The target was a Trm112 family protein from the TACK group.

Target sequence: MKYRLINFLICPSCKAYPLELKAFRVEHFKNRVFKLKPCDLYCGYEEKYVKDIGEENLKCSECIKYEIIDGYLRCSKCGEWYPIVNGIVIMHIGDMRPKKVIKEFIEKYRDRIPSELIEKELARY

Starting nanobody (both chains numbered sequentially, not by an antibody scheme): EVQLVESGGGLVQTGDSLRLSCAASGSIYDFSAAAWFRQAPGKQRELVARVRQPGPIDYADFAKVRFTISRDTAKQTVYLQMSSLRPEDTAVYYCAVRDFGKWYWGQGTQVTVSS

Structure prediction before any mutation:
């Protein structure tokens, strides 16, 4: 997952924006070149709205060089969480959540995930 | 609640080195970033350096060469090593941590650099 994806994501449960990132593993790809439009609403790299930074002050050429491999997104409104597993964010809700994948992710990062999120997730099963 | 206590500020001479420390109550390991900001009289608070957990370290242009941010997760502490200090580095230095889009601030420590 790239930081810029956060510009396009809303909470699938409650529609809140933006989702908040906790990264556990990030990889650096120094040879990536930014050839896209800058984010128009929210800068996931600076964790600020673009209007508060100014478009000319965005660091998109540095932002593109990073890939979030493991971590999660959290909704500040409803408290729901969405694991990032091997570069792919799991945006499923309710019974559509991939139980085995998320359980394995919790075992890998148990000490990095708030216990209330673990308890809530495991209580679904 | 997170509480941050800065230390290591003071009066120094041009060219001196100084190490700022910030102790967190609660784990700063759990926060998405730790940072040092500074505010000179009559100016806006500005980023000096940020260390992401994990991710890149960011420095302001004035700090890239002379300042180093670091963390000691065992001591729950973030540091700012400042070298080759100049009178324009005179400011209140604030430790900050970021959790889910919000900065939590220390009370600040004064750094004064005389000519």

All structures and outcomes here were computed, so they are predictions of binding and not measurements.

The first mutant, P56W + R98T + G101E, was predicted to be deleterious. In the starting design, Pro56 of the binder's CDR2 rested against the target's Tyr45 and Tyr66. In CDR3, Arg98 lay along the target's Glu47 and formed a salt bridge with it, while Gly101 only grazed the target's Glu20. The mutant could not be placed on the target with confidence. Threonine removed a charge pair, glutamate brought an acid near another acid, and tryptophan demanded much more room than proline. Any of these could have been responsible, and the starting design remained the running best.

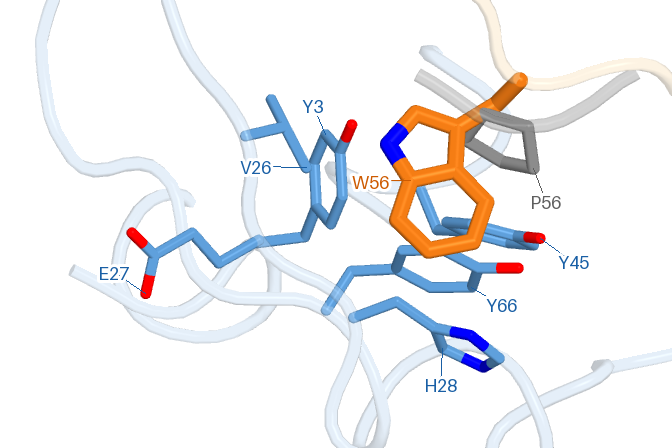
P56W laid onto the earlier pose near the target's Tyr45 and Tyr66, with the old side chain in gray, the new one in orange and target residues in blue. Each close-up shows one of several predicted models, with close polar atoms joined by dashes; only those that persist from model to model count as bonds in the text.

F100N, in CDR3, was also predicted to be deleterious. The binder's Phe100 had packed against Glu20, Lys22, Tyr72 and Arg74, all on strands of the target, and with asparagine no reliable binding mode emerged. Charged residues such as these have hydrocarbon stems that can cradle a nonpolar group. A short amide probably covered that surface poorly.

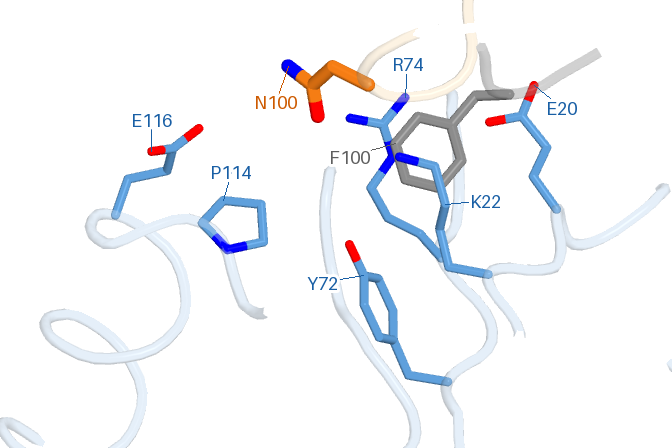
F100N laid onto the earlier pose beside the target's Glu20, Lys22, Tyr72 and Arg74.

For D58R, the prediction was again deleterious. Asp58, in the binder's CDR2, had only brushed the target's Tyr45, yet the arginine mutant had no dependable pose. So faint a contact did not explain the loss. One possibility was that the charge reversal was unwelcome near the target's Lys59.

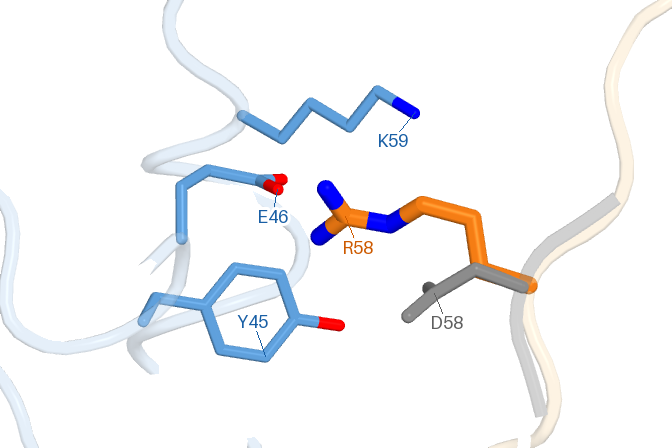
D58R laid onto the earlier pose near the target's Tyr45, Glu46 and Lys59.

The mutant F100Q was predicted to be deleterious too. Glutamine reaches farther than asparagine, but it likewise left the pose uncertain, where the binder's Phe100 had nestled among the target's Glu20, Lys22, Tyr72 and Arg74. The two amides together suggested that this patch needed nonpolar surface more than hydrogen-bonding groups.

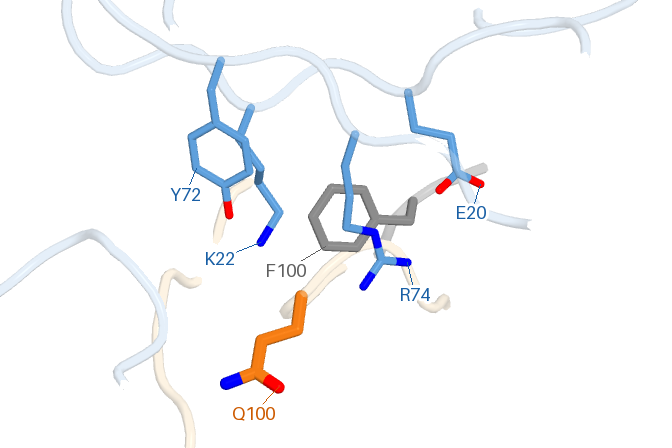
F100Q laid onto the earlier pose among the target's Glu20, Lys22, Tyr72 and Arg74.

R52L, in CDR2, was predicted to be beneficial. The binder's Arg52 had packed on Tyr45, in a target loop, and donated a hydrogen bond to its backbone. Leucine gave up the hydrogen bond but kept the packing, which suggested that contact with the tyrosine mattered more. Elsewhere, the side chain of the binder's Ser32 and the backbone of its Gly101 gained hydrogen bonds to the target's Glu47, and Phe100 exchanged its contact with the target's Tyr72 for one with Leu21. The benefit may have come from this resettling as much as from leucine itself. R52L became the running best.

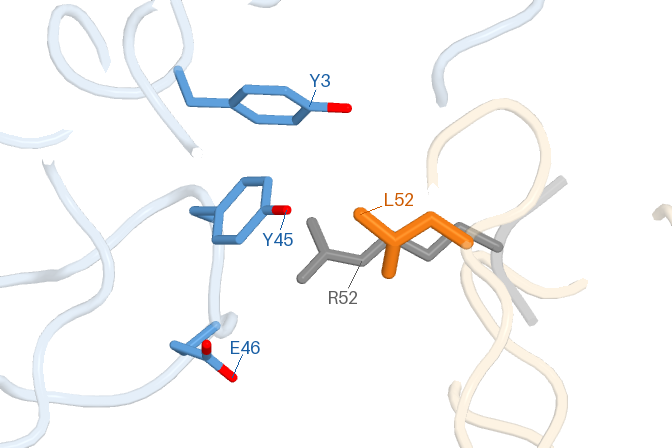
R52L beside the target's Tyr3, Tyr45 and Glu46.

On that background, F100L was predicted to be strongly deleterious. The binder's Phe100 had covered the target's Glu20, Leu21, Lys22 and Arg74, and the leucine mutant found no convincing pose. Nonpolar character alone was evidently insufficient here, perhaps because the smaller side chain filled the site poorly in this orientation of the binder.

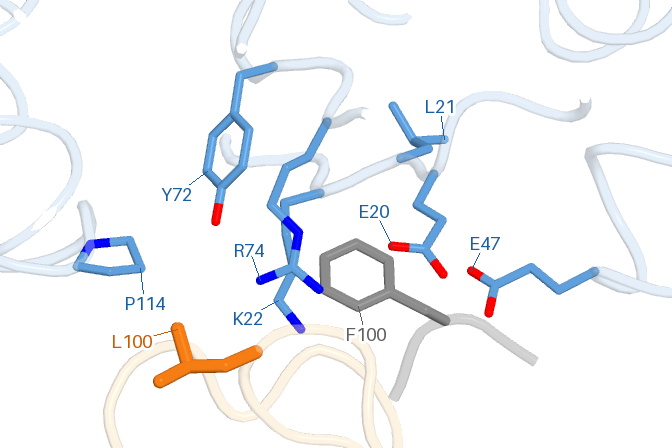
F100L laid onto the earlier pose near the target's Glu20, Leu21, Lys22 and Arg74.

The combination L52K + P54V + F100L was predicted to be strongly beneficial. In CDR2, Lys52 preserved leucine's packing on the target's Tyr45 and added a salt bridge to Glu46, a natural use of a hydrocarbon stem with a charged tip. The binder's Pro54 had lain on the target's strand around Ala23 to Val26, whereas Val54 sat among Tyr3, Val26 and Tyr66, a setting well suited to a small hydrophobic residue. Leu100 packed on the target's Glu20, Lys22, Tyr72 and Arg74, touching Tyr72 where phenylalanine had touched Leu21.

The pose shifted as well. The binder's Asp30 traded a backbone hydrogen bond to the target's Lys22 for a salt bridge with Arg112. Its Gln53 now hydrogen-bonded to the backbone of the target's Ala23, and its Gly55 backbone to Tyr66, while the Pro56 contact with Tyr66 and the Gly101 bond to Glu47 were lost. No single mutation could be credited, but the same leucine that had been costly alone was accommodated in this setting. All three mutations were carried into the new running best.

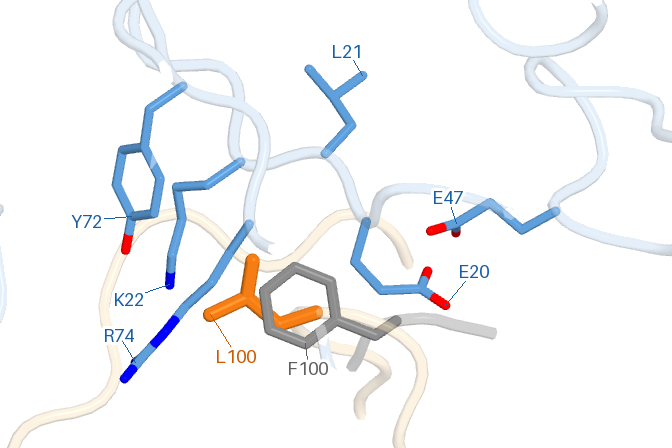
F100L among the target's Glu20, Leu21, Lys22, Tyr72 and Arg74.

Against this running best, Q53I was predicted to be highly deleterious. Gln53, in the binder's CDR2, had hydrogen-bonded to the backbone of the target's Ala23, and with isoleucine the pose became unreliable. An exposed strand backbone offers polar groups that an amide can satisfy and a branched hydrocarbon cannot, which probably contributed to the loss.

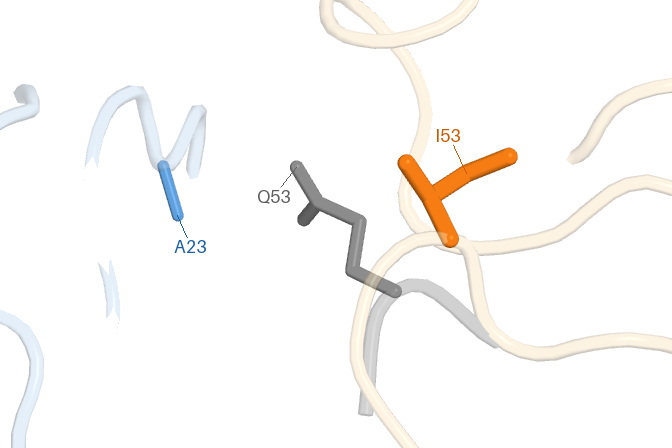
Q53I laid onto the earlier pose next to the target's Ala23.

A large deleterious effect was predicted for Y29V + D30Y + S32T, all in CDR1. The binder's Tyr29 had packed on the target's Arg112, Asp30 had paired with that arginine while touching Phe24, and Ser32 had hydrogen-bonded to Glu47. No trustworthy pose remained. Threonine kept a hydroxyl, but the other mutations removed both the ring and the charge that had held Arg112. That was a plausible cause, though the three effects could not be separated.

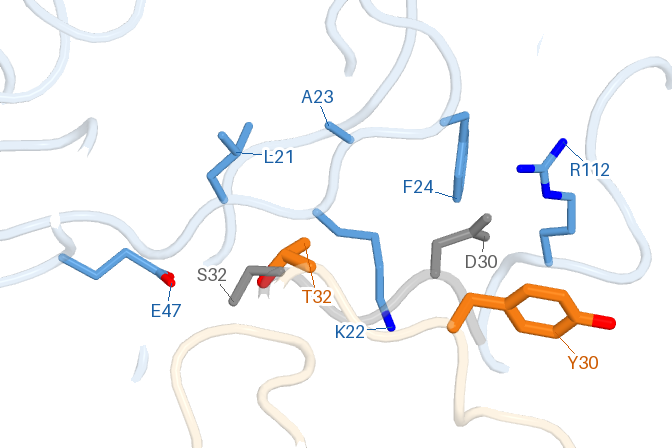
D30Y and S32T laid onto the earlier pose near the target's Phe24, Glu47 and Arg112.

D30K on its own was predicted to be strongly deleterious. Where the binder's Asp30 had leaned on the target's Phe24 and formed a salt bridge with Arg112, lysine left the complex without a well-defined pose. Turning an attraction to the arginine into a repulsion was the likely reason, and it pointed to a preference for an acid here.

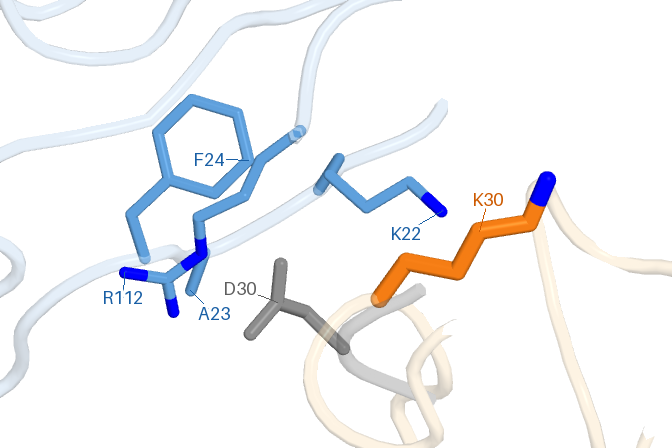
D30K laid onto the earlier pose near the target's Phe24 and Arg112.

The mutant D30S + V54A + D99W was likewise predicted to be highly deleterious, and its placement was uncertain. Serine lacked the charge with which the binder's Asp30 had engaged the target's Arg112. Alanine offered less surface than Val54 to the target's Tyr3, Val26 and Tyr66. In CDR3, tryptophan replaced Asp99, the salt-bridge partner of the target's Lys22. With so much given up together, the blame could not be assigned.

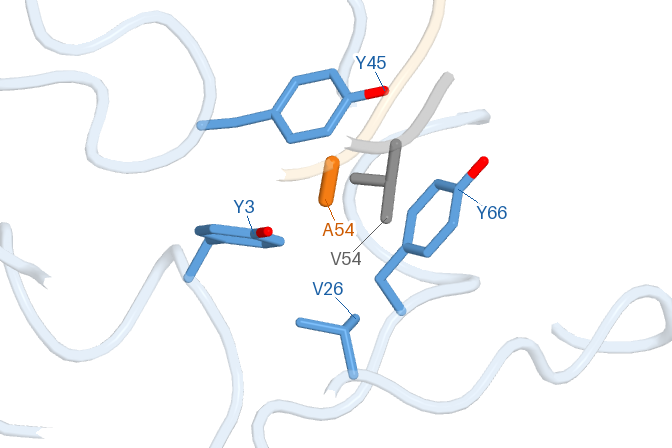
V54A near the target's Tyr3, Val26, Tyr45 and Tyr66.

For D30W + D99E + L100M, the predicted effect was also strongly deleterious, with no credible binding mode. Glutamate kept the charge that the binder's Asp99 had presented to the target's Lys22, though on a longer arm, and methionine kept a nonpolar group where Leu100 had met Glu20, Lys22, Tyr72 and Arg74. Tryptophan was the most drastic change, since it could not reproduce the salt bridge from Asp30 to the target's Arg112. It was the natural suspect, but the milder mutations were not cleared.

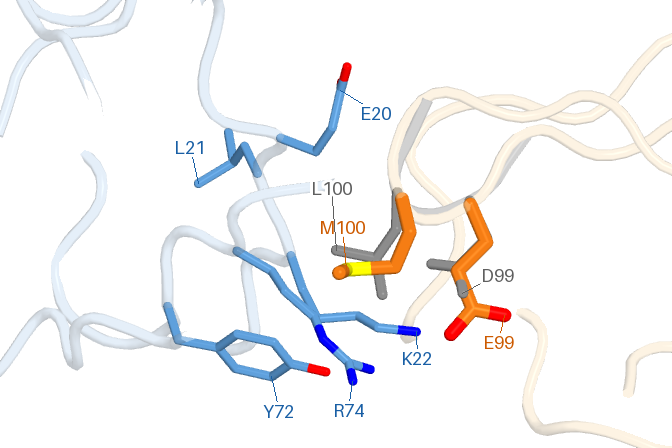
L100M and D99E laid onto the earlier pose near the target's Glu20, Lys22, Tyr72 and Arg74.

Y29A + R50D + G55N was predicted to be deleterious by a wide margin. The binder's Tyr29 had packed on the target's Arg112, and Arg50, in CDR2, had paired with Glu46 despite lying near the positive Lys59. Neither Ala29 nor Asp50 kept a lasting contact. Asn55 only skimmed the target's Tyr45, where the Gly55 backbone had bonded to Tyr66. The pose moved, and the binder's Lys52 and Pro56 came away from the target's Tyr45 and Glu62, respectively. An acid facing Glu46, or a side chain crowding the glycine's site, could have displaced CDR2, but neither was tested alone.

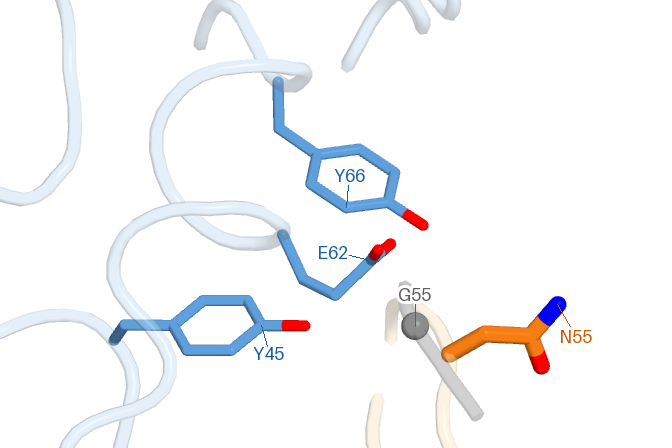
G55N near the target's Tyr45, Glu62 and Tyr66.

The prediction for R50L + D58V + L100M was deleterious, though less severely so. In the running best, the binder's Arg50 and Asp58 formed salt bridges with the target's Glu46 and Lys59, respectively, and each also lay near the other's like-charged partner. Leu50 and Val58 made no stable contacts. Met100 kept leucine's partners and added the target's Leu21, while the binder's Asp30 gained packing on Lys22 and its Lys52 a hydrogen bond to the Tyr45 backbone. These gains did not compensate, suggesting that the salt bridges were worth more than the repulsions that accompanied them.

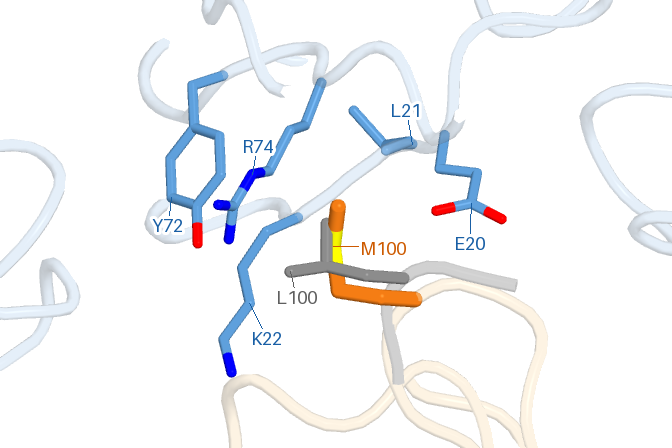
L100M among the target's Glu20, Leu21, Lys22, Tyr72 and Arg74.

K52N was predicted to be strongly deleterious. The binder's Lys52 had packed on the target's Tyr45 and paired with Glu46, while asparagine held on to neither. The binder's Asp30 regained its backbone hydrogen bond to Lys22, but its Tyr29, Arg50 and Leu100 lost contacts with the target's Arg112, Glu46 and Tyr72, respectively. Arginine, leucine and lysine had all reached Tyr45, so asparagine was probably too short and polar to anchor the loop.

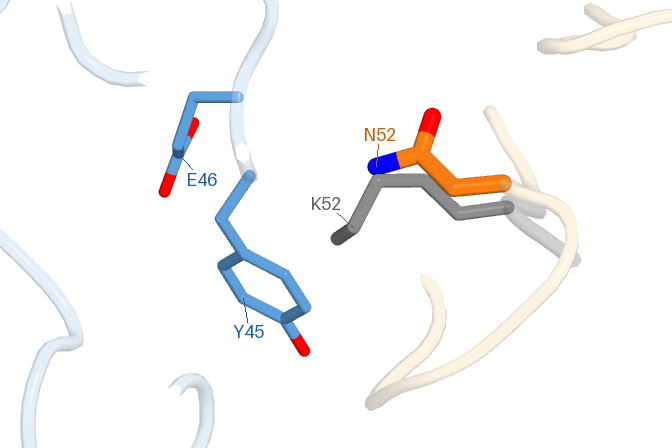
K52N beside the target's Tyr45 and Glu46.

With L100Y, the predicted effect was highly deleterious. The binder's Leu100 had fitted against the target's Glu20, Lys22, Tyr72 and Arg74, and tyrosine yielded no secure pose. Phenylalanine had served earlier, so a ring was not excluded in itself. The shifted pose may have left less room, or the hydroxyl may have been hard to accommodate.

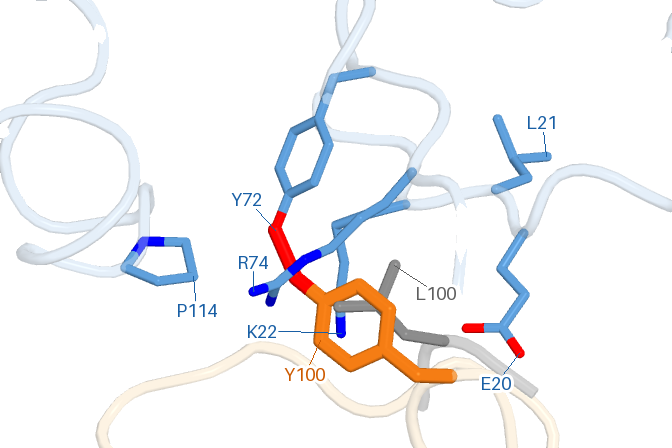
L100Y near the target's Glu20, Lys22, Tyr72 and Arg74.

The best design overall differed from the start by R52K + P54V + F100L. It was predicted to bind far better than the starting nanobody, with a moderately confident modelled interface.

Final sequence: EVQLVESGGGLVQTGDSLRLSCAASGSIYDFSAAAWFRQAPGKQRELVARVKQVGPIDYADFAKVRFTISRDTAKQTVYLQMSSLRPEDTAVYYCAVRDLGKWYWGQGTQVTVSS

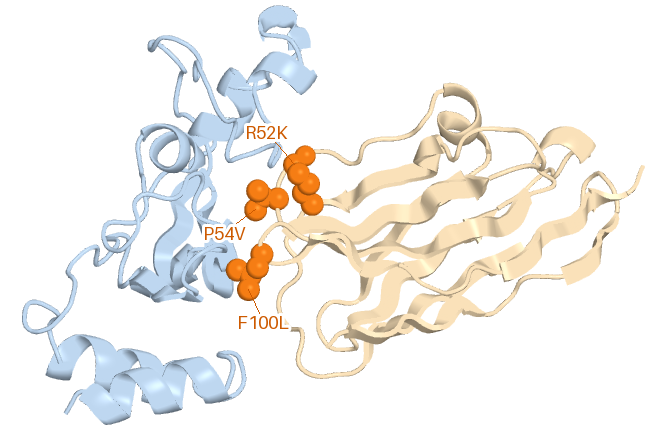
The final complex, with the target in pale blue, the binder in pale orange and the side chains that differ from the start as orange spheres.

For this target, the predictions favored a few nonpolar contacts surrounded by matched charges. In the binder's CDR2, position 52 needed enough hydrocarbon to pack on the target's Tyr45, with lysine also reaching Glu46. The favored design had a hydrogen-bonding glutamine at 53, a valine at 54 against the target's Tyr3, Val26 and Tyr66, and a glycine at 55. Position 100 favored a nonpolar side chain against the target's Glu20, Lys22, Tyr72 and Arg74, with leucine tolerated only in the company of Lys52 and Val54.

Around these, the binder's Tyr29 and Asp30 held the target's Arg112, Arg50 paired with Glu46, Asp58 with Lys59, Ser32 and Arg98 with Glu47, and Asp99 with Lys22, although most of these were changed only in combination. The predictions disfavored a positive charge at binder positions 30 or 58, asparagine at 52, isoleucine at 53, an amide or tyrosine at 100, and combinations that stripped away the salt bridges.